Student: The target is a bacterial STAS/SEC14 domain-containing protein: MLTVKRIGENRLDIALQGKLDAMQMRTALDELVMQSAGIEHGLMLYDIVSFHLPSLSAIGVELSRLPAMLKLVKQFDRVAVLTDKQWIKTVSELEGALFPGLTIKAFERHQQDQAEAWLVG

The starting binder is a nanobody, numbered sequentially along its chain: EVQLLESGGGLVQPGGSLRLSCAASGFTISESGMSWVRQAPGKGPEWVSAIFGPEALIDYADSVKGRFTISRDNSKNTLYLQMNSLRAEDTAVYYCAKLSIFLFGSIDYRGQGTLVTVSS

The two are predicted to dock like this:
Amino acid sequence: MLTVKRIGENRLDIALQGKLDAMQMRTALDELVMQSAGIEHGLMLYDIVSFHLPSLSAIGVELSRLPAMLKLVKQFDRVAVLTDKQWIKTVSELEGALFPGLTIKAFERHQQDQAEAWLVG
Amino acid sequence: EVQLLESGGGLVQPGGSLRLSCAASGFTISESGMSWVRQAPGKGPEWVSAIFGPEALIDYADSVKGRFTISRDNSKNTLYLQMNSLRAEDTAVYYCAKLSIFLFGSIDYRGQGTLVTVSS
């Protein structure tokens, strides 16, 4: 399940839990676009509660939405990733270097206060 | 710069085997999600298999389970697809793709593809 919450003017909180099927992916991506409307220099808290490879049908839905997702990424300056998996921390921060203007920093899930402090600092 | 270069395609008879390779540069495949995607003539892309992260979380499309094996050689930064018991419906261009954690497991890069033709 992927959940999206808008927090004020320029912040989104996202939680990923479990394996996504095609319907869940479609619903979540539509919500993400709607909740990000008007955000500039956005901040994101991305909580990876548990990561599973999405179903292949869910990946197909995301592929059809990829141009919109890449535009949405440009709306954000900072993403704090919460995860207890070291390899996810490493990969997430490296992915930030691939998106111009975006910085991704990873934290352990118990370090949410530190992640929030970094987002605003 | 991320680059992916597929090779190993060709013409094979039904029941035969091929091994596809994907040489990657600009990132470490053992710390990423990697996938094989294929596109048959006149059809949309079909996901074939994926391997994710250092613990090698693997999935396959039902149509290829038991016949295809995804693997990687981390010392060469290379992804493989061993294709056995090939059928005419496996004919397609096969693409190597990098998956993104930030994009929820979707493709952020792919190669130019390698053609596999299975001819009866």

Tutor: The structures and binding effects here are model predictions, so experiments might show something different.

Student: How does the binder mutant with I101Y and F102S fare?

Tutor: It comes out behind the starting design, our reference, in the prediction. In the binder's CDR3 loop, Ile101 touches target Phe51, Trp87 and Val91, while Phe102 sits among hydrophobic target residues including Val79 and Phe99. The mutant cannot be placed confidently, perhaps because its more polar side chains suit these surfaces poorly.

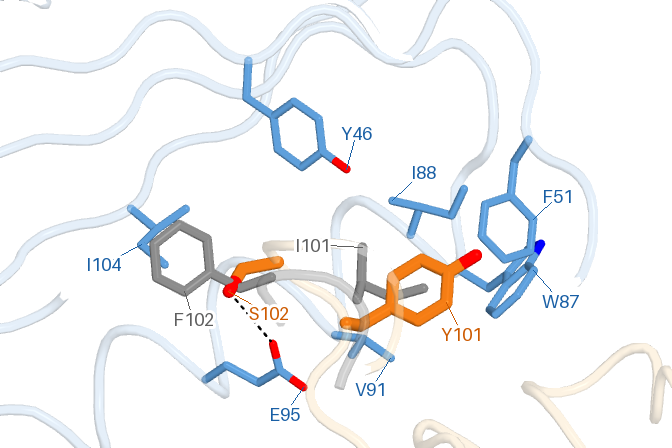
I101Y and F102S near target Trp87 and Glu95, with old side chains gray, new ones orange and target residues blue. The close-ups each come from a single predicted structure, whose polar contacts are dashed; a bond that most other predictions lack is treated as absent in the text.

Student: What about E31I, G105F and S106G?

Tutor: This mutant comes out ahead and becomes the reference. In CDR1, Ile31 rests against target Val91, which glutamate only grazed. Phe105 reaches target Leu16, Phe51 and Pro54, while Gly106 gives up serine's backbone hydrogen bond to target Glu62. Together, the edits probably bury more nonpolar surface.

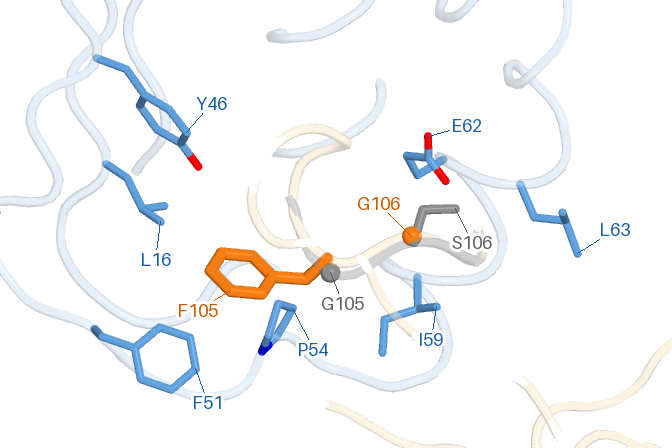
G105F and S106G near target Leu16, Phe51, Pro54 and Glu62.

Student: And S100G with L103V?

Tutor: The prediction puts it behind. Glycine lacks the hydroxyl Ser100 offers target Glu95, and valine has less reach than Leu103, which touches target Leu70 and Phe99. Either loss could matter, but the new arrangement is uncertain.

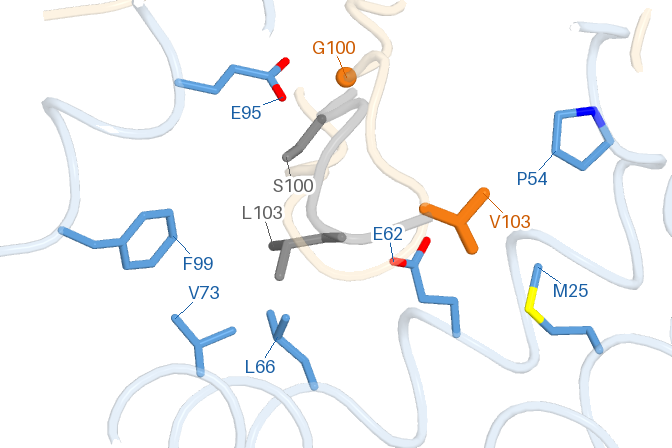
S100G and L103V near target Glu95 and Phe99.

Student: What do S100W and F104L do?

Tutor: They come out behind, with no reliable placement. Tryptophan may crowd the spot where Ser100 bonds to target Glu95, and leucine may underfill Phe104's pocket, lined by target residues including Ile14, Leu29, Leu32 and Tyr46.

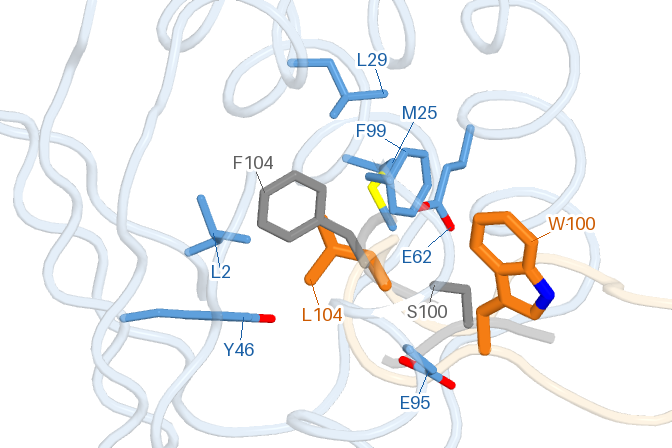
S100W and F104L near target Leu29, Tyr46 and Glu95.

Student: How about I31E and F104I?

Tutor: That mutant lands far behind. It restores a charge where Ile31 meets target Val91 and takes the aromatic ring out of Phe104's pocket. Both could weaken hydrophobic packing, though no dependable structure shows how.

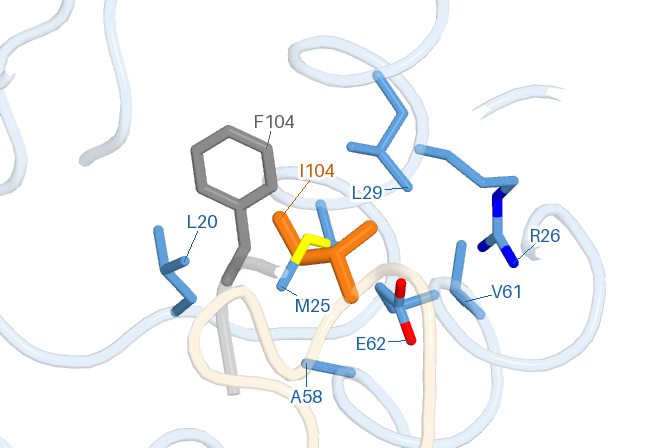
F104I overlaid on the reference pose, near target Leu20, Met25 and Leu29.

Student: What happens with M34L and I101L?

Tutor: The pair comes out ahead, giving a new reference. Leu101 keeps the backbone hydrogen bonds to target Tyr46 and Glu95 and trades contact with target Ile88 for Phe51. Binder residue 34 has no lasting target contact before or after. Leucine's branching may fit better at 101, but an indirect effect of M34L is also possible.

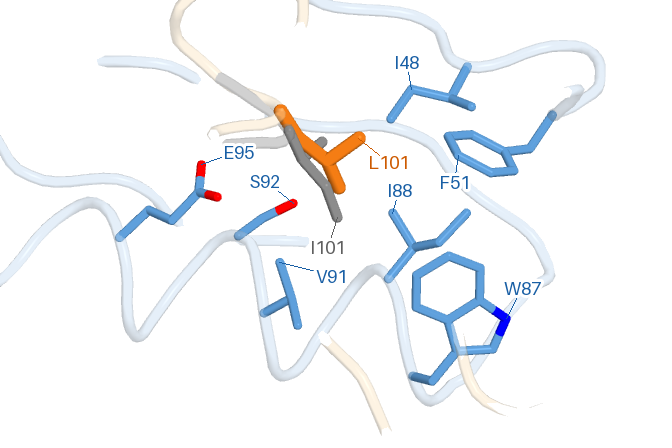
I101L near target Phe51, Ile88, Val91 and Glu95.

Student: And G53W with L101F?

Tutor: It falls far behind in the prediction. Gly53 in CDR2 only brushes target Trp87, while Leu101 lies against target Phe51 and Val91. No convincing complex emerges, so one or both rings may be too bulky.

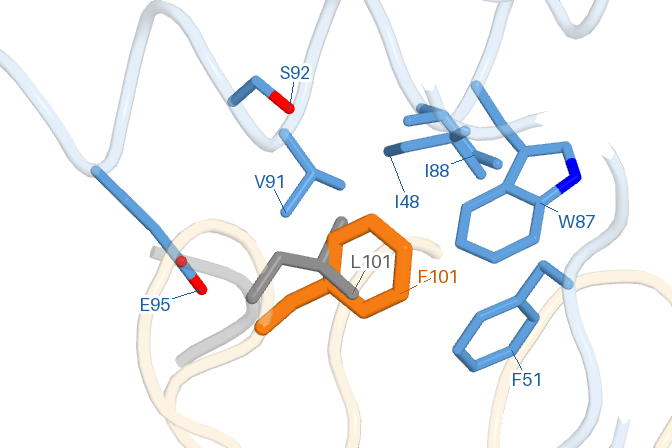
L101F near target Phe51, Trp87 and Val91.

Student: What of L99I, G106R and Y109Q?

Tutor: They come out far behind, and the binder's position is unresolved. In the reference, Leu99 touches target Ile59, Tyr109 touches target Leu98, and Gly106 skims target Glu62. Arginine might seem a good partner for that glutamate, but crowding or lost packing may outweigh any attraction.

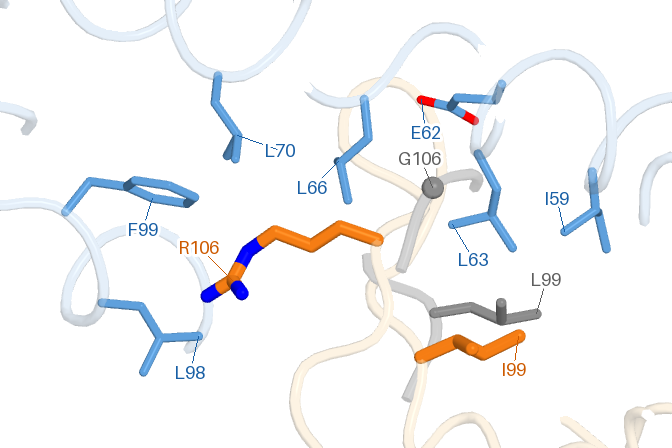
L99I and G106R near target Ile59 and Glu62.

Student: How do A50I, L57Y and G106H compare?

Tutor: They come out behind. Ile50 presses on target Leu53 and Leu56, which alanine hardly reached, Tyr57 keeps leucine's partners, and His106 reaches target Leu66. Elsewhere, binder Phe52 loses target Phe51 and binder Ile31 loses target Thr90, so the added bulk may shift the fit.

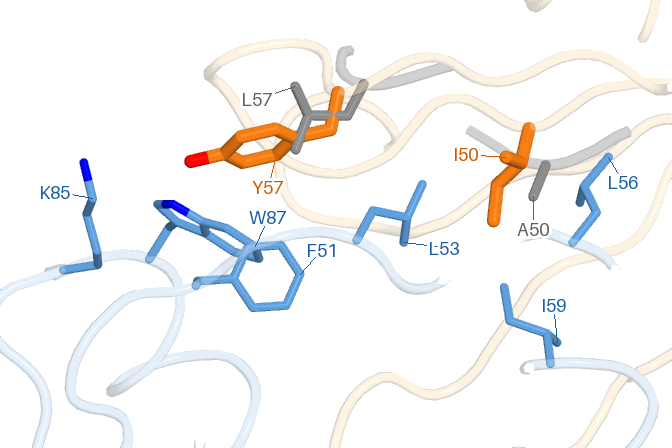
A50I and L57Y near target Phe51, Leu53 and Leu56.

Student: And I31N, F102L and F104Y?

Tutor: The prediction places this mutant far behind, without a trustworthy pose. Asparagine puts an amide where Ile31 meets target Trp87, Thr90 and Val91, leucine removes Phe102's ring, and tyrosine adds a hydroxyl to Phe104's oily surroundings. Burying those polar groups may be costly.

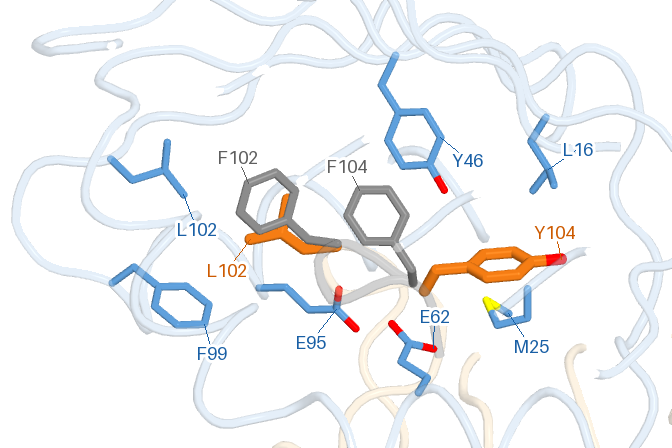
F102L and F104Y near target Tyr46, Glu95 and Phe99.

Student: What about S100T with L101V?

Tutor: It comes out about level, so the reference stays. Thr100 touches target Glu95 but lacks serine's hydrogen bond. Val101 keeps its backbone bonds and adds target Trp87. Gains and losses may roughly cancel.

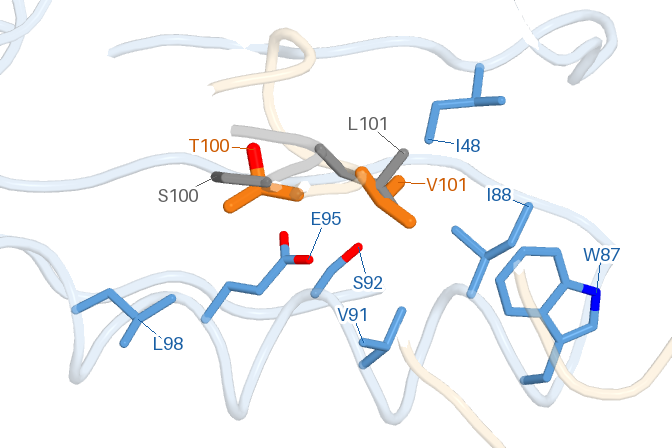
S100T and L101V near target Trp87, Val91 and Glu95.

Student: Where do F104Y and Y109P land?

Tutor: Far behind the reference. Tyr104 leaves phenylalanine's pocket for target Met25, Phe51 and Pro54, possibly because its hydroxyl is hard to bury. Pro109 loses tyrosine's contact with target Leu98, and binder Leu101 loses its backbone bond to target Tyr46.

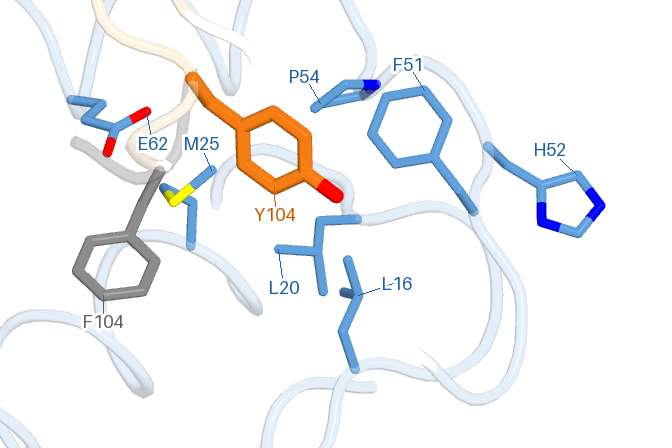
F104Y near target Met25, Phe51 and Pro54.

Student: And F52W with F102I?

Tutor: This pair comes out far ahead and becomes the reference. Trp52 keeps phenylalanine's target partners, Phe51, Leu53 and Trp87, perhaps covering them more fully. Ile102 loses target Met44, Val73 and Leu102 but retains target Val79, Phe99, Ile104 and the backbone bond to Glu95. Binder Asp59 also gains a salt bridge to target Lys19. These contacts don't fully explain so large a gain, or show which edit drives it.

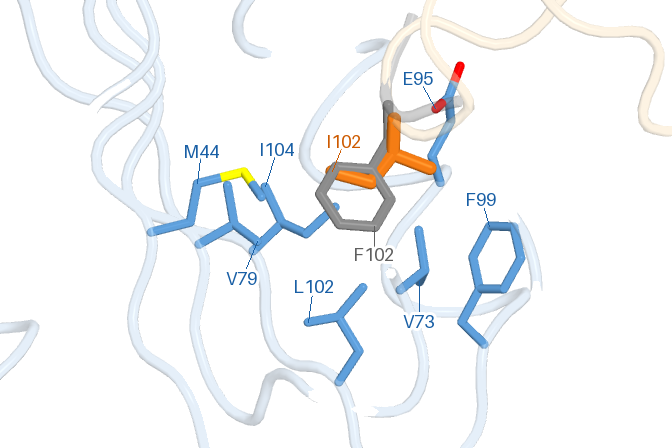
F102I near target Val79, Glu95, Phe99 and Ile104.

Student: What do A50K and L101I do?

Tutor: They come out far behind. Ala50 touches only target Leu53; lysine adds target Leu56, Ile59 and a hydrogen bond to the backbone of target Pro54, but its charge may suit this nonpolar patch poorly. Binder residue 101 moves from target Ile48 and Phe51 to Ile88, Val91 and Ser92.

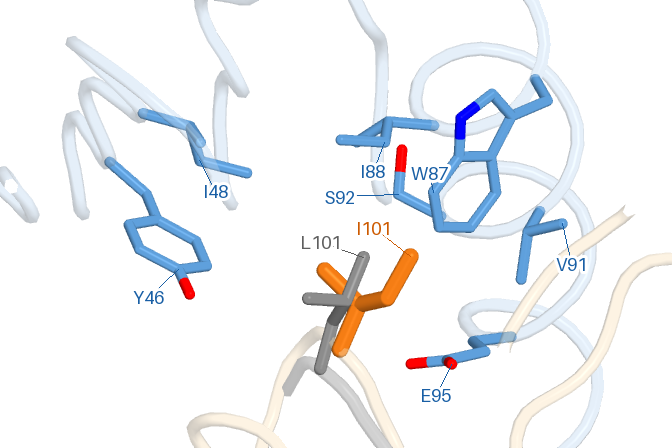
L101I near target Ile48, Ile88, Val91 and Ser92.

Student: How about P54I and D59M?

Tutor: In the prediction, that mutant is far behind. Binder Ile54 loses proline's contact with target Trp87, and Met59 exchanges the salt bridge to target Lys19 for contact with target Leu53. Losing the charge pair or proline's rigidity could unsettle CDR2.

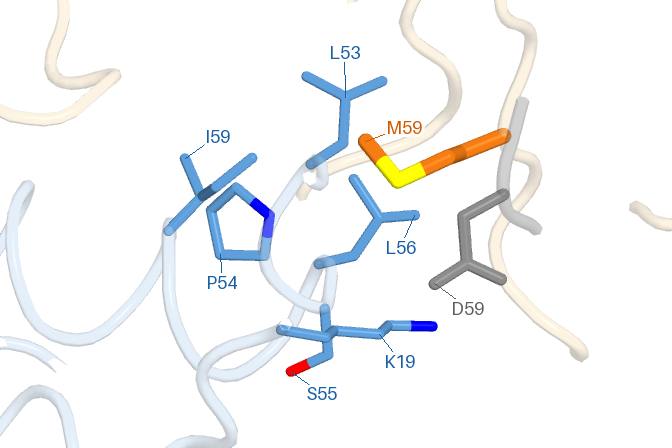
D59M near target Lys19, Leu53 and Leu56.

Student: And E55G, F104H and G106K?

Tutor: They fall far behind, with no clear binding arrangement. Glycine removes binder Glu55's salt bridge to target Lys85, histidine is more polar than Phe104, and lysine adds bulk near target Glu62 and Leu66. Any of these could contribute.

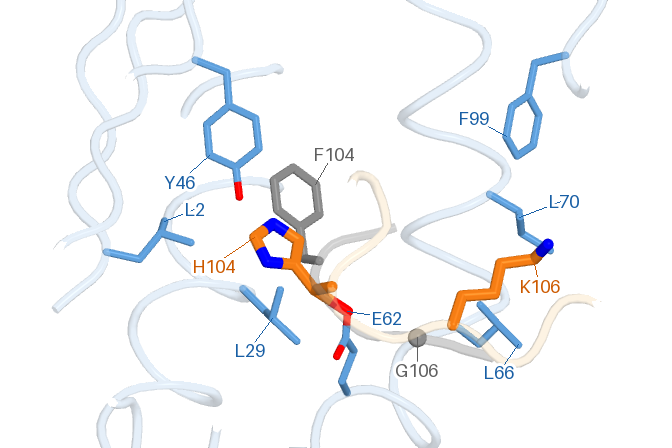
F104H and G106K near target Leu29, Tyr46, Glu62 and Leu66.

Student: What about A50F, F104I and I107K?

Tutor: This mutant comes out far behind and cannot be positioned reliably. Phenylalanine may crowd target Leu53, and isoleucine may fill Phe104's pocket poorly. Binder Ile107 only grazes target Glu62 and Leu66, so lysine's effect is unclear.

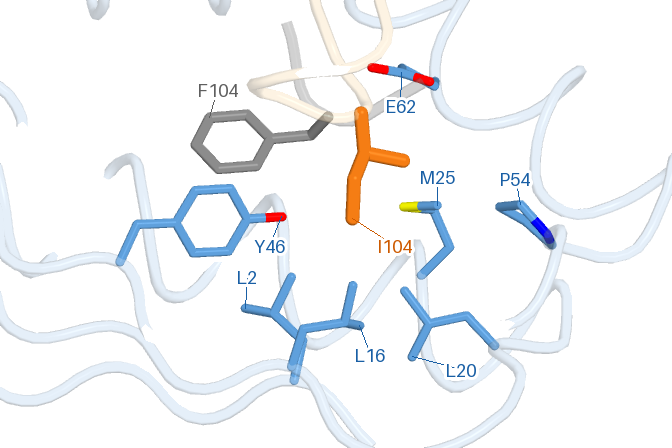
F104I near target Leu16, Met25 and Tyr46.

Student: Which design is best overall?

Tutor: The one carrying E31I, M34L, F52W, I101L, F102I, G105F and S106G. It comes out far ahead of the start, with a moderately confident predicted interface: EVQLLESGGGLVQPGGSLRLSCAASGFTISISGLSWVRQAPGKGPEWVSAIWGPEALIDYADSVKGRFTISRDNSKNTLYLQMNSLRAEDTAVYYCAKLSLILFFGIDYRGQGTLVTVSS

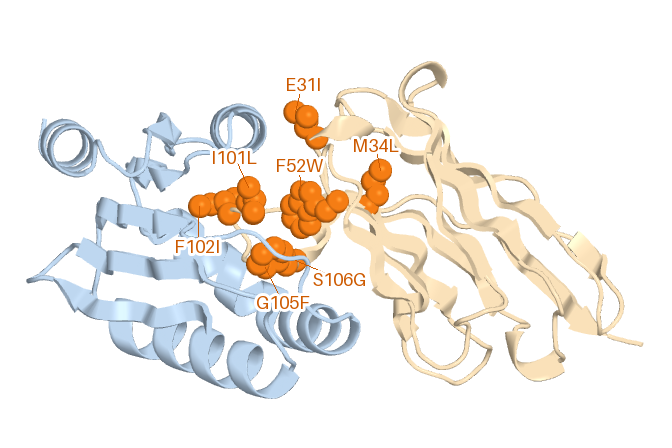
The final complex, with the target pale blue, the binder pale orange and side chains differing from the start as orange spheres.

Student: What does this target want from a binder?

Tutor: The predictions favor a hydrophobic CDR3 stretch from 101 to 105: aliphatic side chains at 101 to 103, phenylalanines at 104 and 105, and backbone hydrogen bonds to target Tyr46 and Glu95. Small residues flank it, with serine or threonine at 100 and glycine at 106. Around that core, they favor binder Ile31, Trp52 and Pro54 against target Trp87, framework Trp47 against target Leu56 and Ile59, and acidic residues at 55 and 59 facing target Lys85 and Lys19.

Because the edits come in groups, the cautions are inferences. The predictions argue against replacing binder Phe104, putting aromatic rings at 101, enlarging Ala50, or adding bulky or positive side chains at 106. They favor nonpolar shapes that fit the target's hydrophobic surface, with the existing charge pairs preserved.